# Reshaping a helical minibinder against a MazF family protein

The target was a protein annotated as a MazF family transcriptional regulator, of which the sequence below may be one domain. Its binding site spread across strands and neighboring loops, with a hydrophobic center bordered by polar and charged side chains.

Target sequence: MGKARLTDFTGAEIRPGVVIAYPTRQGNVVRNSEAVVLETLSDRSTGRVVPMLKVKPTGRDSGFISRKTLAVQSVAAKHVVVIADTNQGESK

Starting binder, 63 residues: HLRESFEFLFSLVFPRYRSAEIAELTKEFMIRVMRDMGISKKEIEEGKRFGRELVEEVKRLLQ

This is the structural model for those sequences.
Amino acid sequence: MGKARLTDFTGAEIRPGVVIAYPTRQGNVVRNSEAVVLETLSDRSTGRVVPMLKVKPTGRDSGFISRKTLAVQSVAAKHVVVIADTNQGESK
Amino acid sequence: HLRESFEFLFSLVFPRYRSAEIAELTKEFMIRVMRDMGISKKEIEEGKRFGRELVEEVKRLLQ
């Protein structure tokens, strides 16, 4: 039995190579940081399978260059949104 | 402020799908994220108000 397909809440597929927005917290503000998905993972540390993503931040944070780390991050798949405008690759 | 975060996600999603159901899901998604990240209850209530306003605006645009 294969793994469940990963999608964001709109149904857009999450897979390696897709650009996504993931949340970060700064005080009582949630910001969205841009990253490229490197791989999908499963976190079983709680006894349940929790889909996680290994992502590489692009250095953009809500469209601005940020001093945030560009190191690979592990984020929950349920918290990301696919960014469609630059990485759909379907426009002609 | 949290309104900017809601507007960002709505602006990302709404043009692609143009759906009241998707707008409602966008609101619920953002509120879920806020809870999961430990945002205060006061700010979450403010976010719910912003989300509701944006969903209603989407519904008017779809008429």
């Amino acid at each position: 039995m294969g793994k469940a397909r990963l999608t964001d809440f709109t149904g857009a597929e999450i897979r390696p190579g897709v650009v996504i927005a993931y949340p970060t917290r700064q005080g009582n503000v949630v910001r969205n940081s841009e990253a490229v998905v490197l791989e999908t993972l499963s976190d079983r540390s709680t006894g349940r399978v929790v889909p996680m993503l290994k992502v590489k931040p692009t250095g953009r944070d809500s469209g601005f260059i940020s001093r945030k780390t560009l190191a690979v991050q592990s984020v929950a798949a349920k918290h990301v949104v696919v960014i469609a405008d630059t990485n759909q690759g379907e426009s002609k | 402020h949290l309104r900017e975060s809601f507007e960002f996600l709505f602006s990302l999603v709404f043009p692609r799908y143009r759906s009241a159901e998707i707008a409602e899901l966008t609101k619920e998604f953002m509120i879920r994220v806020m809870r999961d990240m430990g945002i205060s209850k006061k700010e979450i209530e403010e976010g719910k108000r912003f989300g509701r306003e944006l969903v209603e605006e989407v519904k008017r645009l779809l008429q």

All structures and outcomes here were computed rather than measured, so every statement about binding is a prediction.

At the start, the binder's helix 1 ran past target Val30, Asn32, Val81 and Ile83. Helix 2 covered target Phe9, Pro23 and His79, and the loop after it lay along target Arg25 and Asn28. Each round applied replacements to the best design so far, the incumbent, and only an improvement was carried forward.

## The helices over the hydrophobic center

In round 1, the F29I + D36P variant's predicted engagement with the target faded sharply. In helix 2, binder Phe29 had rested against target Phe9, His79 and Val80, while binder Asp36 had formed a salt bridge with target Lys78 and a hydrogen bond with target His79. The variant could not be placed reliably. Isoleucine lacks a broad ring, and proline both removes the charge and disrupts helical hydrogen bonding, so either could have been responsible.

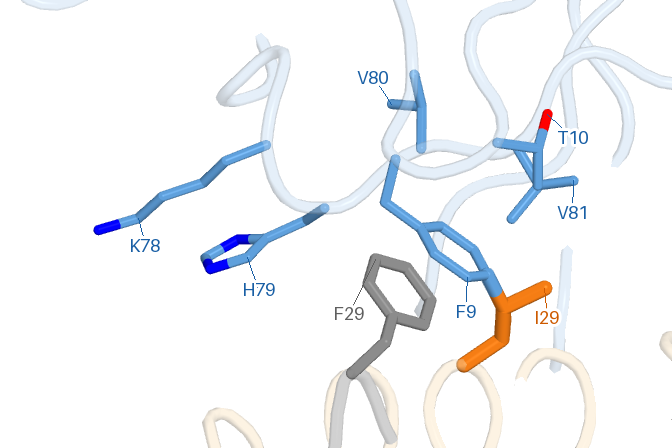
F29I is shown with the old side chain in gray, the new one in orange, and target residues including Phe9, His79 and Val80 in blue. Each close-up shows one of several predicted models, with close polar atoms joined by dashes; the description keeps to bonds found in a majority of the models.

For predicted binding, L9P + L25M in round 2 was strongly detrimental. Binder Leu9 had only grazed target Asn32 and Val81, and binder Leu25 had leaned on target Phe9. No dependable pose emerged. Proline in the middle of helix 1 was the likelier culprit, since even a residue with little contact can support the backbone that positions its neighbors.

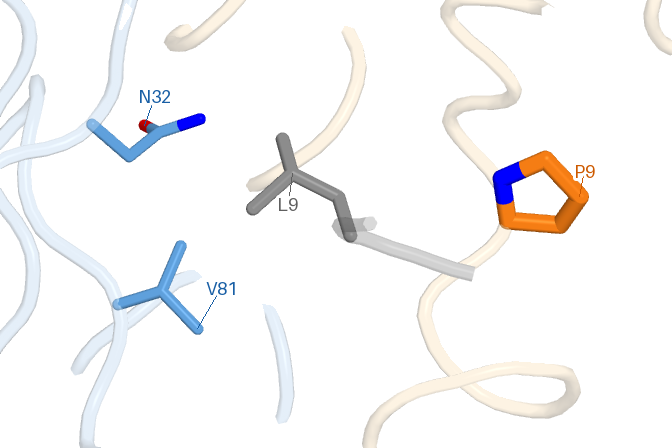
L9P is overlaid on the earlier design's pose beside target Asn32 and Val81.

In round 3, L9H + F29Y left the binder's modeled hold far looser than the incumbent's. The new contacts were too uncertain to read. Both replacements added polar groups near hydrophobic surface, the histidine by target Val81 and the tyrosine hydroxyl by target Phe9 and Val80. Burying such groups without hydrogen-bond partners is costly, which may explain the loss.

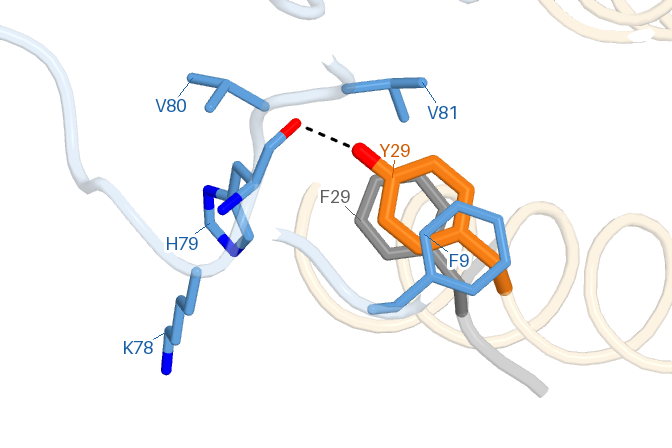
F29Y appears among target Phe9, Lys78, His79, Val80 and Val81.

With L9Q + R16L in round 4, the modeled complex seemed much more loosely bound. Binder Arg16, at the end of helix 1, had donated a hydrogen bond to the backbone of target Val82, which a leucine side chain cannot do. Glutamine again made binder position 9 polar. Without a trustworthy structure, both explanations remained open, and the starting design stayed the incumbent.

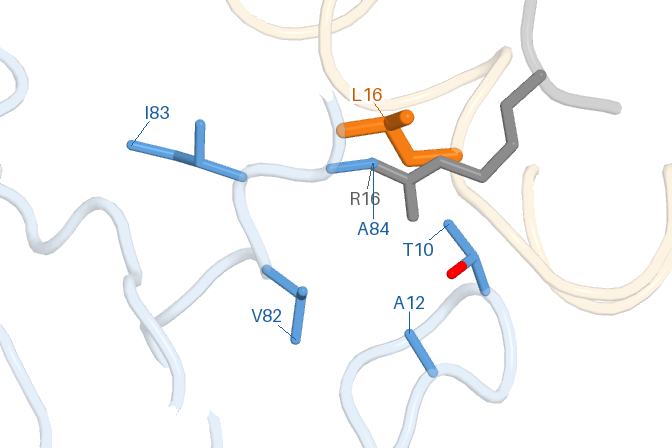
R16L is superimposed on the earlier pose near target Thr10, Val82 and Ile83.

## The loop after helix 2 and the surface around target His79

In round 5, the L2A + L9M + I39G variant's predicted engagement remained about steady. Binder Ala2 gave up a faint contact with target Val29, while Met9 settled against target Val81. Binder Ile39 had covered target Arg25, Asn28 and Val30, but glycine only brushed Arg25, and binder Gly38 lost its backbone hydrogen bond to that residue. Gains and losses may have canceled. None of the replacements was kept.

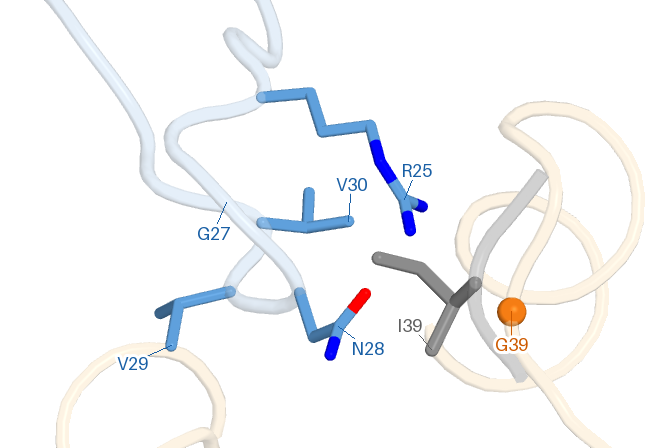
I39G is shown beside target Arg25, Asn28 and Val30.

As far as predicted binding went, R32M + I39L in round 6 was beneficial. Binder Arg32 had made no lasting contact, whereas Met32 reached from helix 2 to target His79. Binder Leu39 stayed against target Arg25 and Val30 but left Asn28, and binder Arg16 gained a hydrogen bond to the backbone of target Ile83. A flexible nonpolar chain against the histidine ring plausibly helped, though its effect was not isolated. Both replacements entered the incumbent.

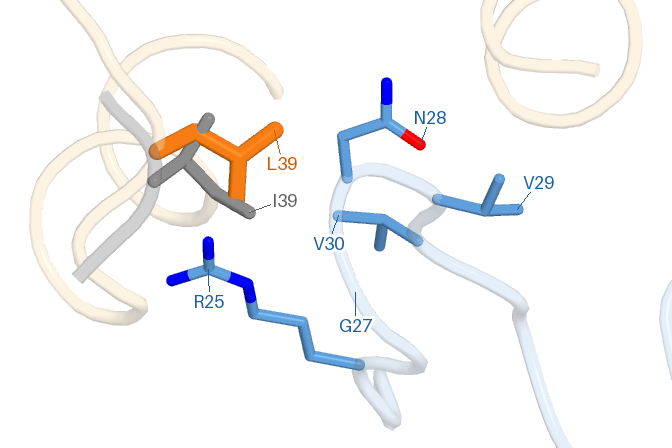
I39L is drawn with target Arg25, Asn28, Val29 and Val30.

In round 7, R16N + F29A left the predicted hold looser than that of the new incumbent. Binder Asn16 preserved the hydrogen bond to the backbone of target Ile83. Binder Ala29 still touched target Phe9 but no longer reached His79, Val80 or Val81, and binder Tyr17 lost its hydrogen bond and packing with target Thr10. Trading a ring for a methyl group probably left the center underfilled.

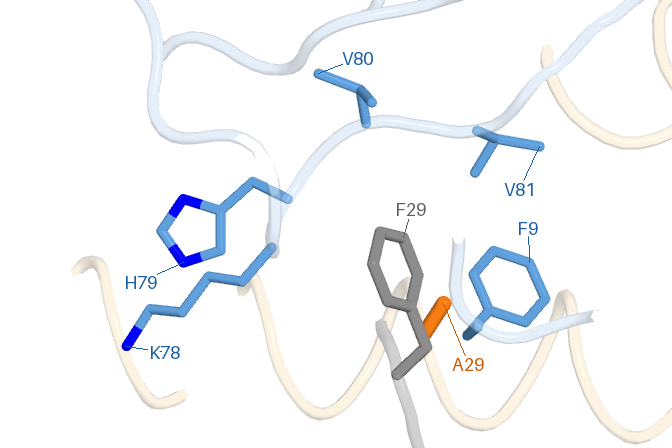
F29A is shown facing target Phe9, His79, Val80 and Val81.

With L12F + F29E in round 8, the complex seemed far more loosely bound in the prediction. Binder Leu12 had lain against target Val81 and Ile83, where a phenylalanine might have been crowded. Glutamate at binder position 29 would have brought a charge into the hydrophobic center, at a high cost in lost hydration. No reliable arrangement was available to check either idea.

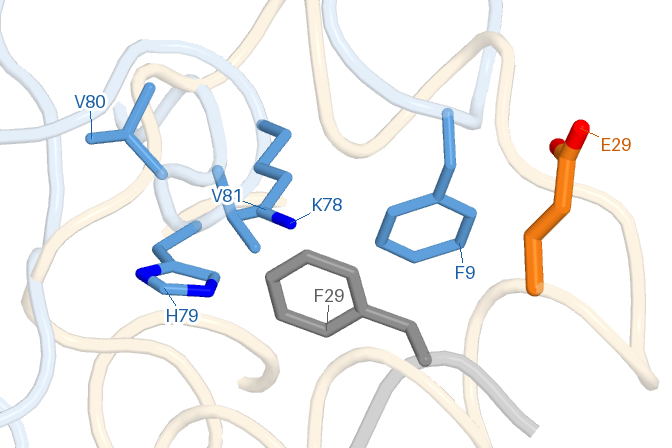
F29E is laid onto the earlier pose among target Phe9, His79 and Val80.

## The face of helix 1 and the ends of helix 2

In round 9, the F8W + M37F + E43S variant's predicted engagement intensified. Binder Phe8 had touched target Asn32 and Ser62. Trp8 kept both, spread onto target Ala21, Ser33, Glu34 and Asp61, and hydrogen-bonded to the Asp61 backbone. Its larger ring and NH donor appeared well suited to this partly polar surface.

At the end of helix 2, binder Phe37 retained methionine's contacts with target Pro23, Thr24 and Arg25, including the backbone hydrogen bond, and exchanged target Val30 for His79. In helix 3, binder Ser43 hydrogen-bonded to the backbone of target Asn28 but lacked glutamate's packing there. Smaller contacts shifted elsewhere. All three replacements were kept, and the credit belonged to the set.

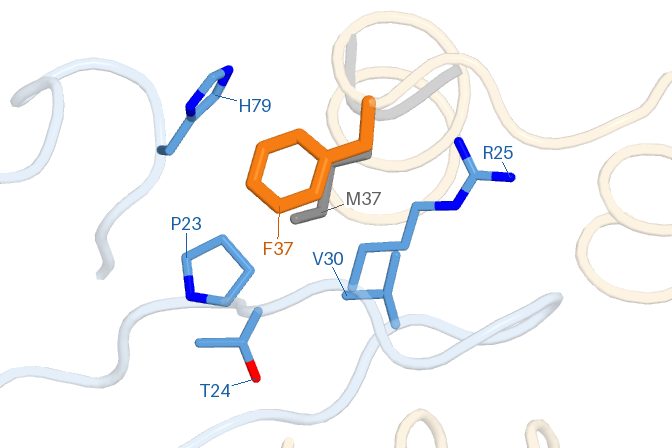
M37F appears with target Pro23, Thr24, Arg25, Val30 and His79.

For modeled binding, Y17A + F37R in round 10 was severely detrimental. Alanine removed the ring and hydroxyl that binder Tyr17 had presented to target Thr10. Arginine at binder position 37 replaced an aromatic contact with a positive charge near target Arg25. Lost packing and repulsion were both plausible causes, although the variant's position on the target was unresolved.

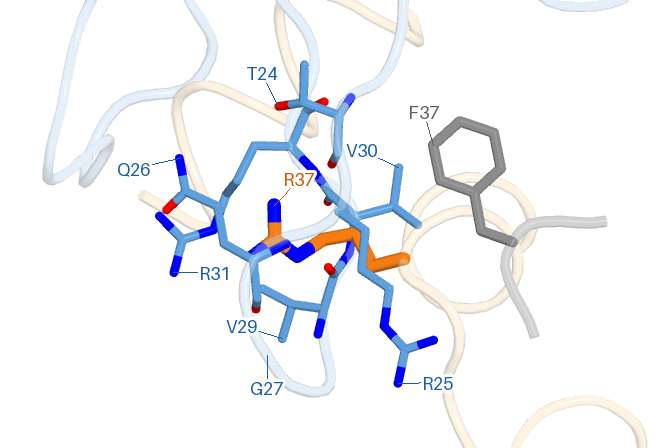
F37R is overlaid on the earlier pose near target Thr24, Arg25 and Val30.

In round 11, L12K + L25M left the computed hold tighter than the incumbent's. Binder Lys12 lay against target Ile83 and binder Met25 against target Phe9, just as the leucines had. Lysine can pack through its hydrocarbon stem while its charged tip stays in water. Binder Ser5 gained a backbone hydrogen bond to target Asn32, and Trp8 slipped off target Ser33, but these small shifts did not clearly explain the gain. Both replacements were kept. The return of L25M also pointed to proline as the problem in round 2.

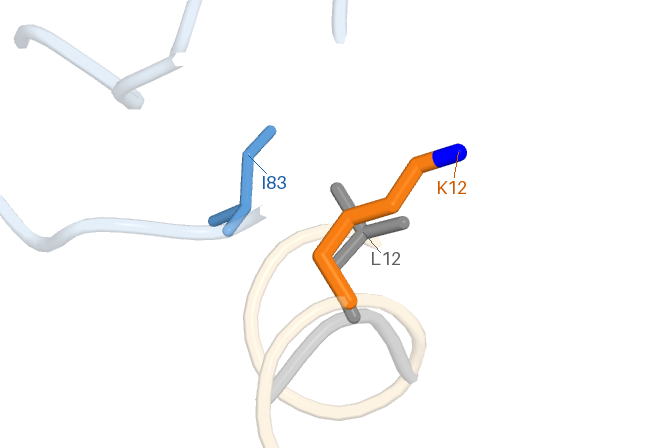
L12K is shown next to target Ile83.

With G38I + S40A in round 12, the predicted complex seemed much more loosely bound. Binder Gly38 had hydrogen-bonded through its backbone to target Arg25, while binder Ser40 had no persistent target contact. The variant found no convincing pose. Glycine just past a helix often takes backbone angles that isoleucine tolerates poorly, and serine can cap the next helix, so either replacement may have distorted the loop.

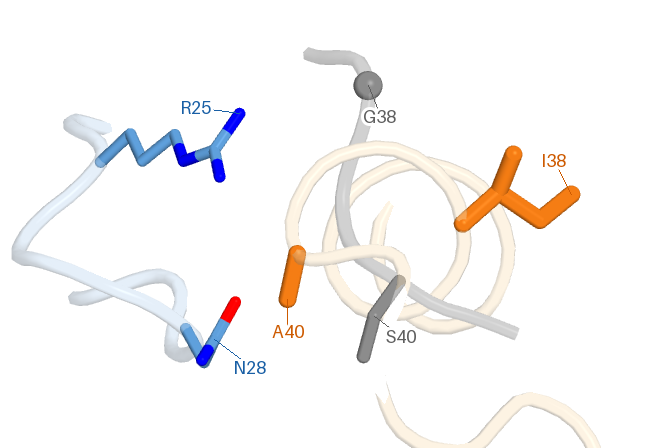
G38I + S40A is superimposed on the earlier pose beside target Arg25 and Asn28.

In round 13, the W8S + I22Q variant's computed engagement fell steeply. Binder Ser8 kept none of tryptophan's contacts, and Gln22 only skimmed target Thr10, against which isoleucine had packed. The binder also lost the Ser5 bond to target Asn32, the Leu9 contact with target Val81 and an Arg16 salt bridge to target Asp85. A new salt bridge from binder Lys12 to target Asp61 did not compensate. Uncovering the broad patch beneath tryptophan was probably the larger cost.

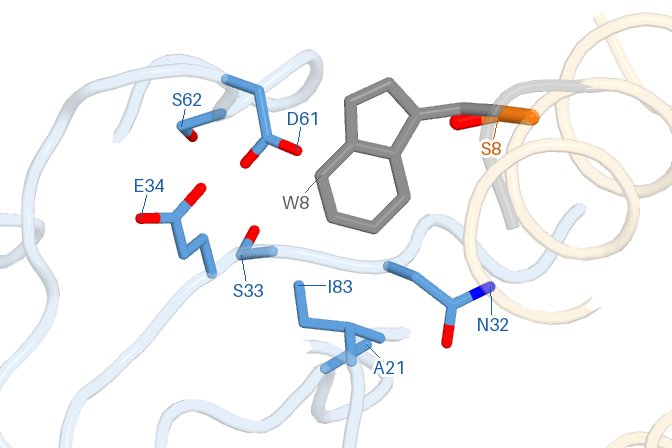
W8S is drawn with target Ala21, Asn32, Glu34, Asp61 and Ser62.

## The binder's N-terminus and the flanks of the site

In terms of predicted binding, L2Q + P15R in round 14 was beneficial. Binder Gln2 kept leucine's contact with target Val29 and added a hydrogen bond to the backbone of target Val30, as an amide can at an exposed strand edge. Binder position 15 made no stable target contact before or after, but removing proline may have steadied the end of helix 1. Nearby, binder Arg16 gained packing against target Val82, while binder Val13 left target Val81. The pair was carried forward.

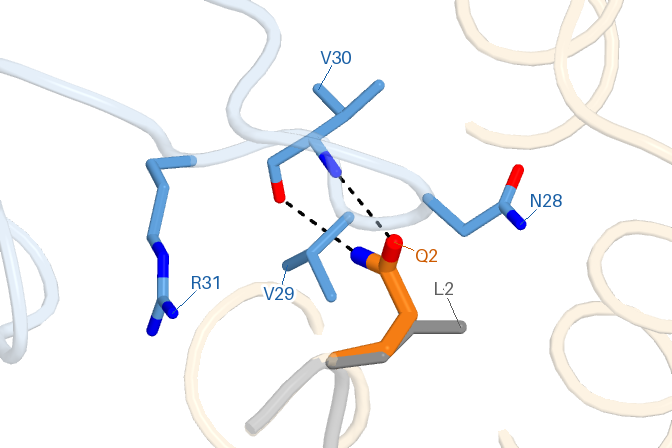
L2Q appears alongside target Asn28, Val29, Val30 and Arg31.

In round 15, W8Q + F37E left the expected hold far looser than the incumbent's. Binder Trp8 had covered the patch around target Asn32 and Asp61, and binder Phe37 the one around target Pro23 and Arg25. Although glutamate might have paired with that arginine, no credible bound structure emerged. Flexible polar chains were probably poor substitutes for the broad packing surfaces.

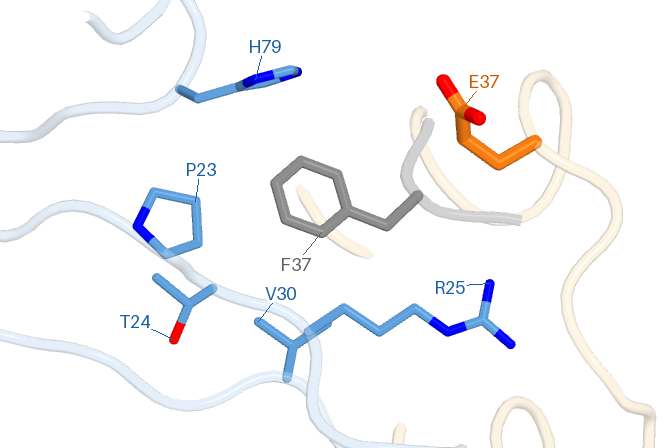
F37E is laid onto the earlier pose among target Pro23, Arg25, Val30 and His79.

With E4N + S5M + D36M in round 16, the modeled complex seemed far less tightly bound. Binder Glu4 had rested on target Phe64, and binder Ser5 had hydrogen-bonded to target Val30, Asn32 and Ser62. Methionine offered bulk in place of serine's hydroxyl, and at binder position 36 it could not reproduce the salt bridge to target Lys78. Lost polar pairing was a reasonable explanation, but the placement was too uncertain to confirm it.

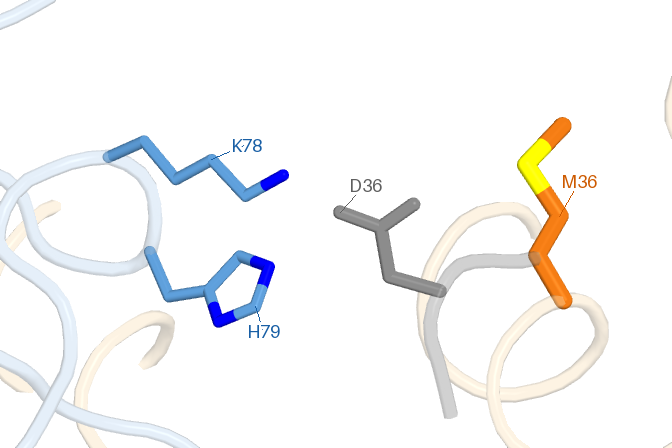
D36M is overlaid on the earlier pose beside target Lys78 and His79.

As for predicted binding, L39K + S40R in round 17 was detrimental. Binder Leu39 had nestled against target Arg25, Asn28, Val29 and Val30. Lysine kept the Asn28 and Val30 contacts and hydrogen-bonded to the backbone of target Gly27, but brought its positive charge close to target Arg25. Binder Arg40 lost serine's light touch on target Asn28. The binder's backbone bonds from Gly38 and Ser5 also disappeared, along with its salt bridge to target Asp85. Repulsion may have unsettled the loop, and the incumbent stood.

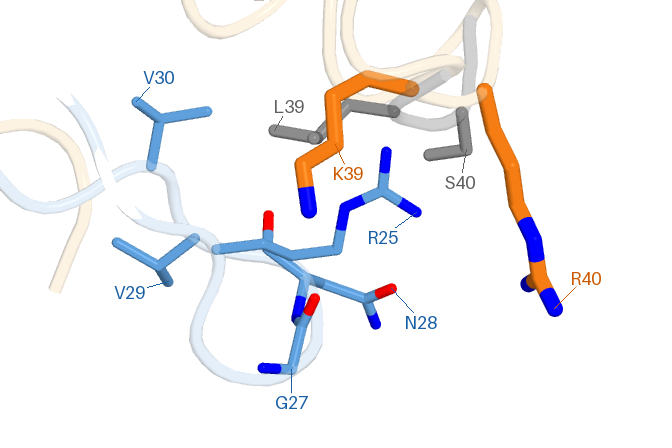
L39K + S40R is shown with target Arg25, Gly27, Asn28 and Val30.

## The whole interface

The best design was the one from round 14, which was predicted to bind far better than the start, with a confidently modeled interface. It carried L2Q + F8W + L12K + P15R + L25M + R32M + M37F + I39L + E43S.

Final sequence: HQRESFEWLFSKVFRRYRSAEIAEMTKEFMIMVMRDFGLSKKSIEEGKRFGRELVEEVKRLLQ

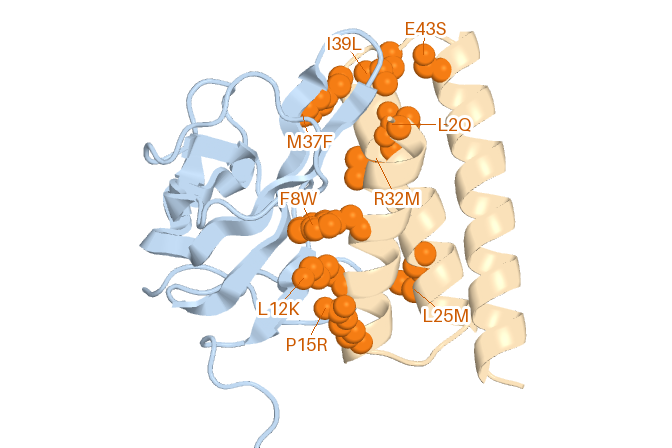
The final complex is shown with the target in pale blue, the binder in pale orange, and side chains that differ from the start as orange spheres.

Because replacements always came in groups, the preferences at single positions remained inferences. The predictions favored three aromatic anchors on the binder: Trp8 across target Asn32 and Asp61, Phe29 against target Phe9, His79 and Val80, and Phe37 beside target Pro23 and Arg25. Around them, leucine or methionine suited binder positions 9 and 25, methionine suited 32 and leucine 39, while lysine's long stem served at 12.

At the rim, the favored designs paired polar groups with specific partners: binder Gln2 and Ser5 with the backbone of target Val30, Arg16 with target Asp85, Tyr17 with target Thr10, and Asp36 with target Lys78 and His79. They also kept binder Gly38 in the loop. The predictions disfavored variants that put proline into the contact helices, shrank the aromatic anchors or made them polar, placed a polar residue at binder position 9, or brought positive charge close to target Arg25.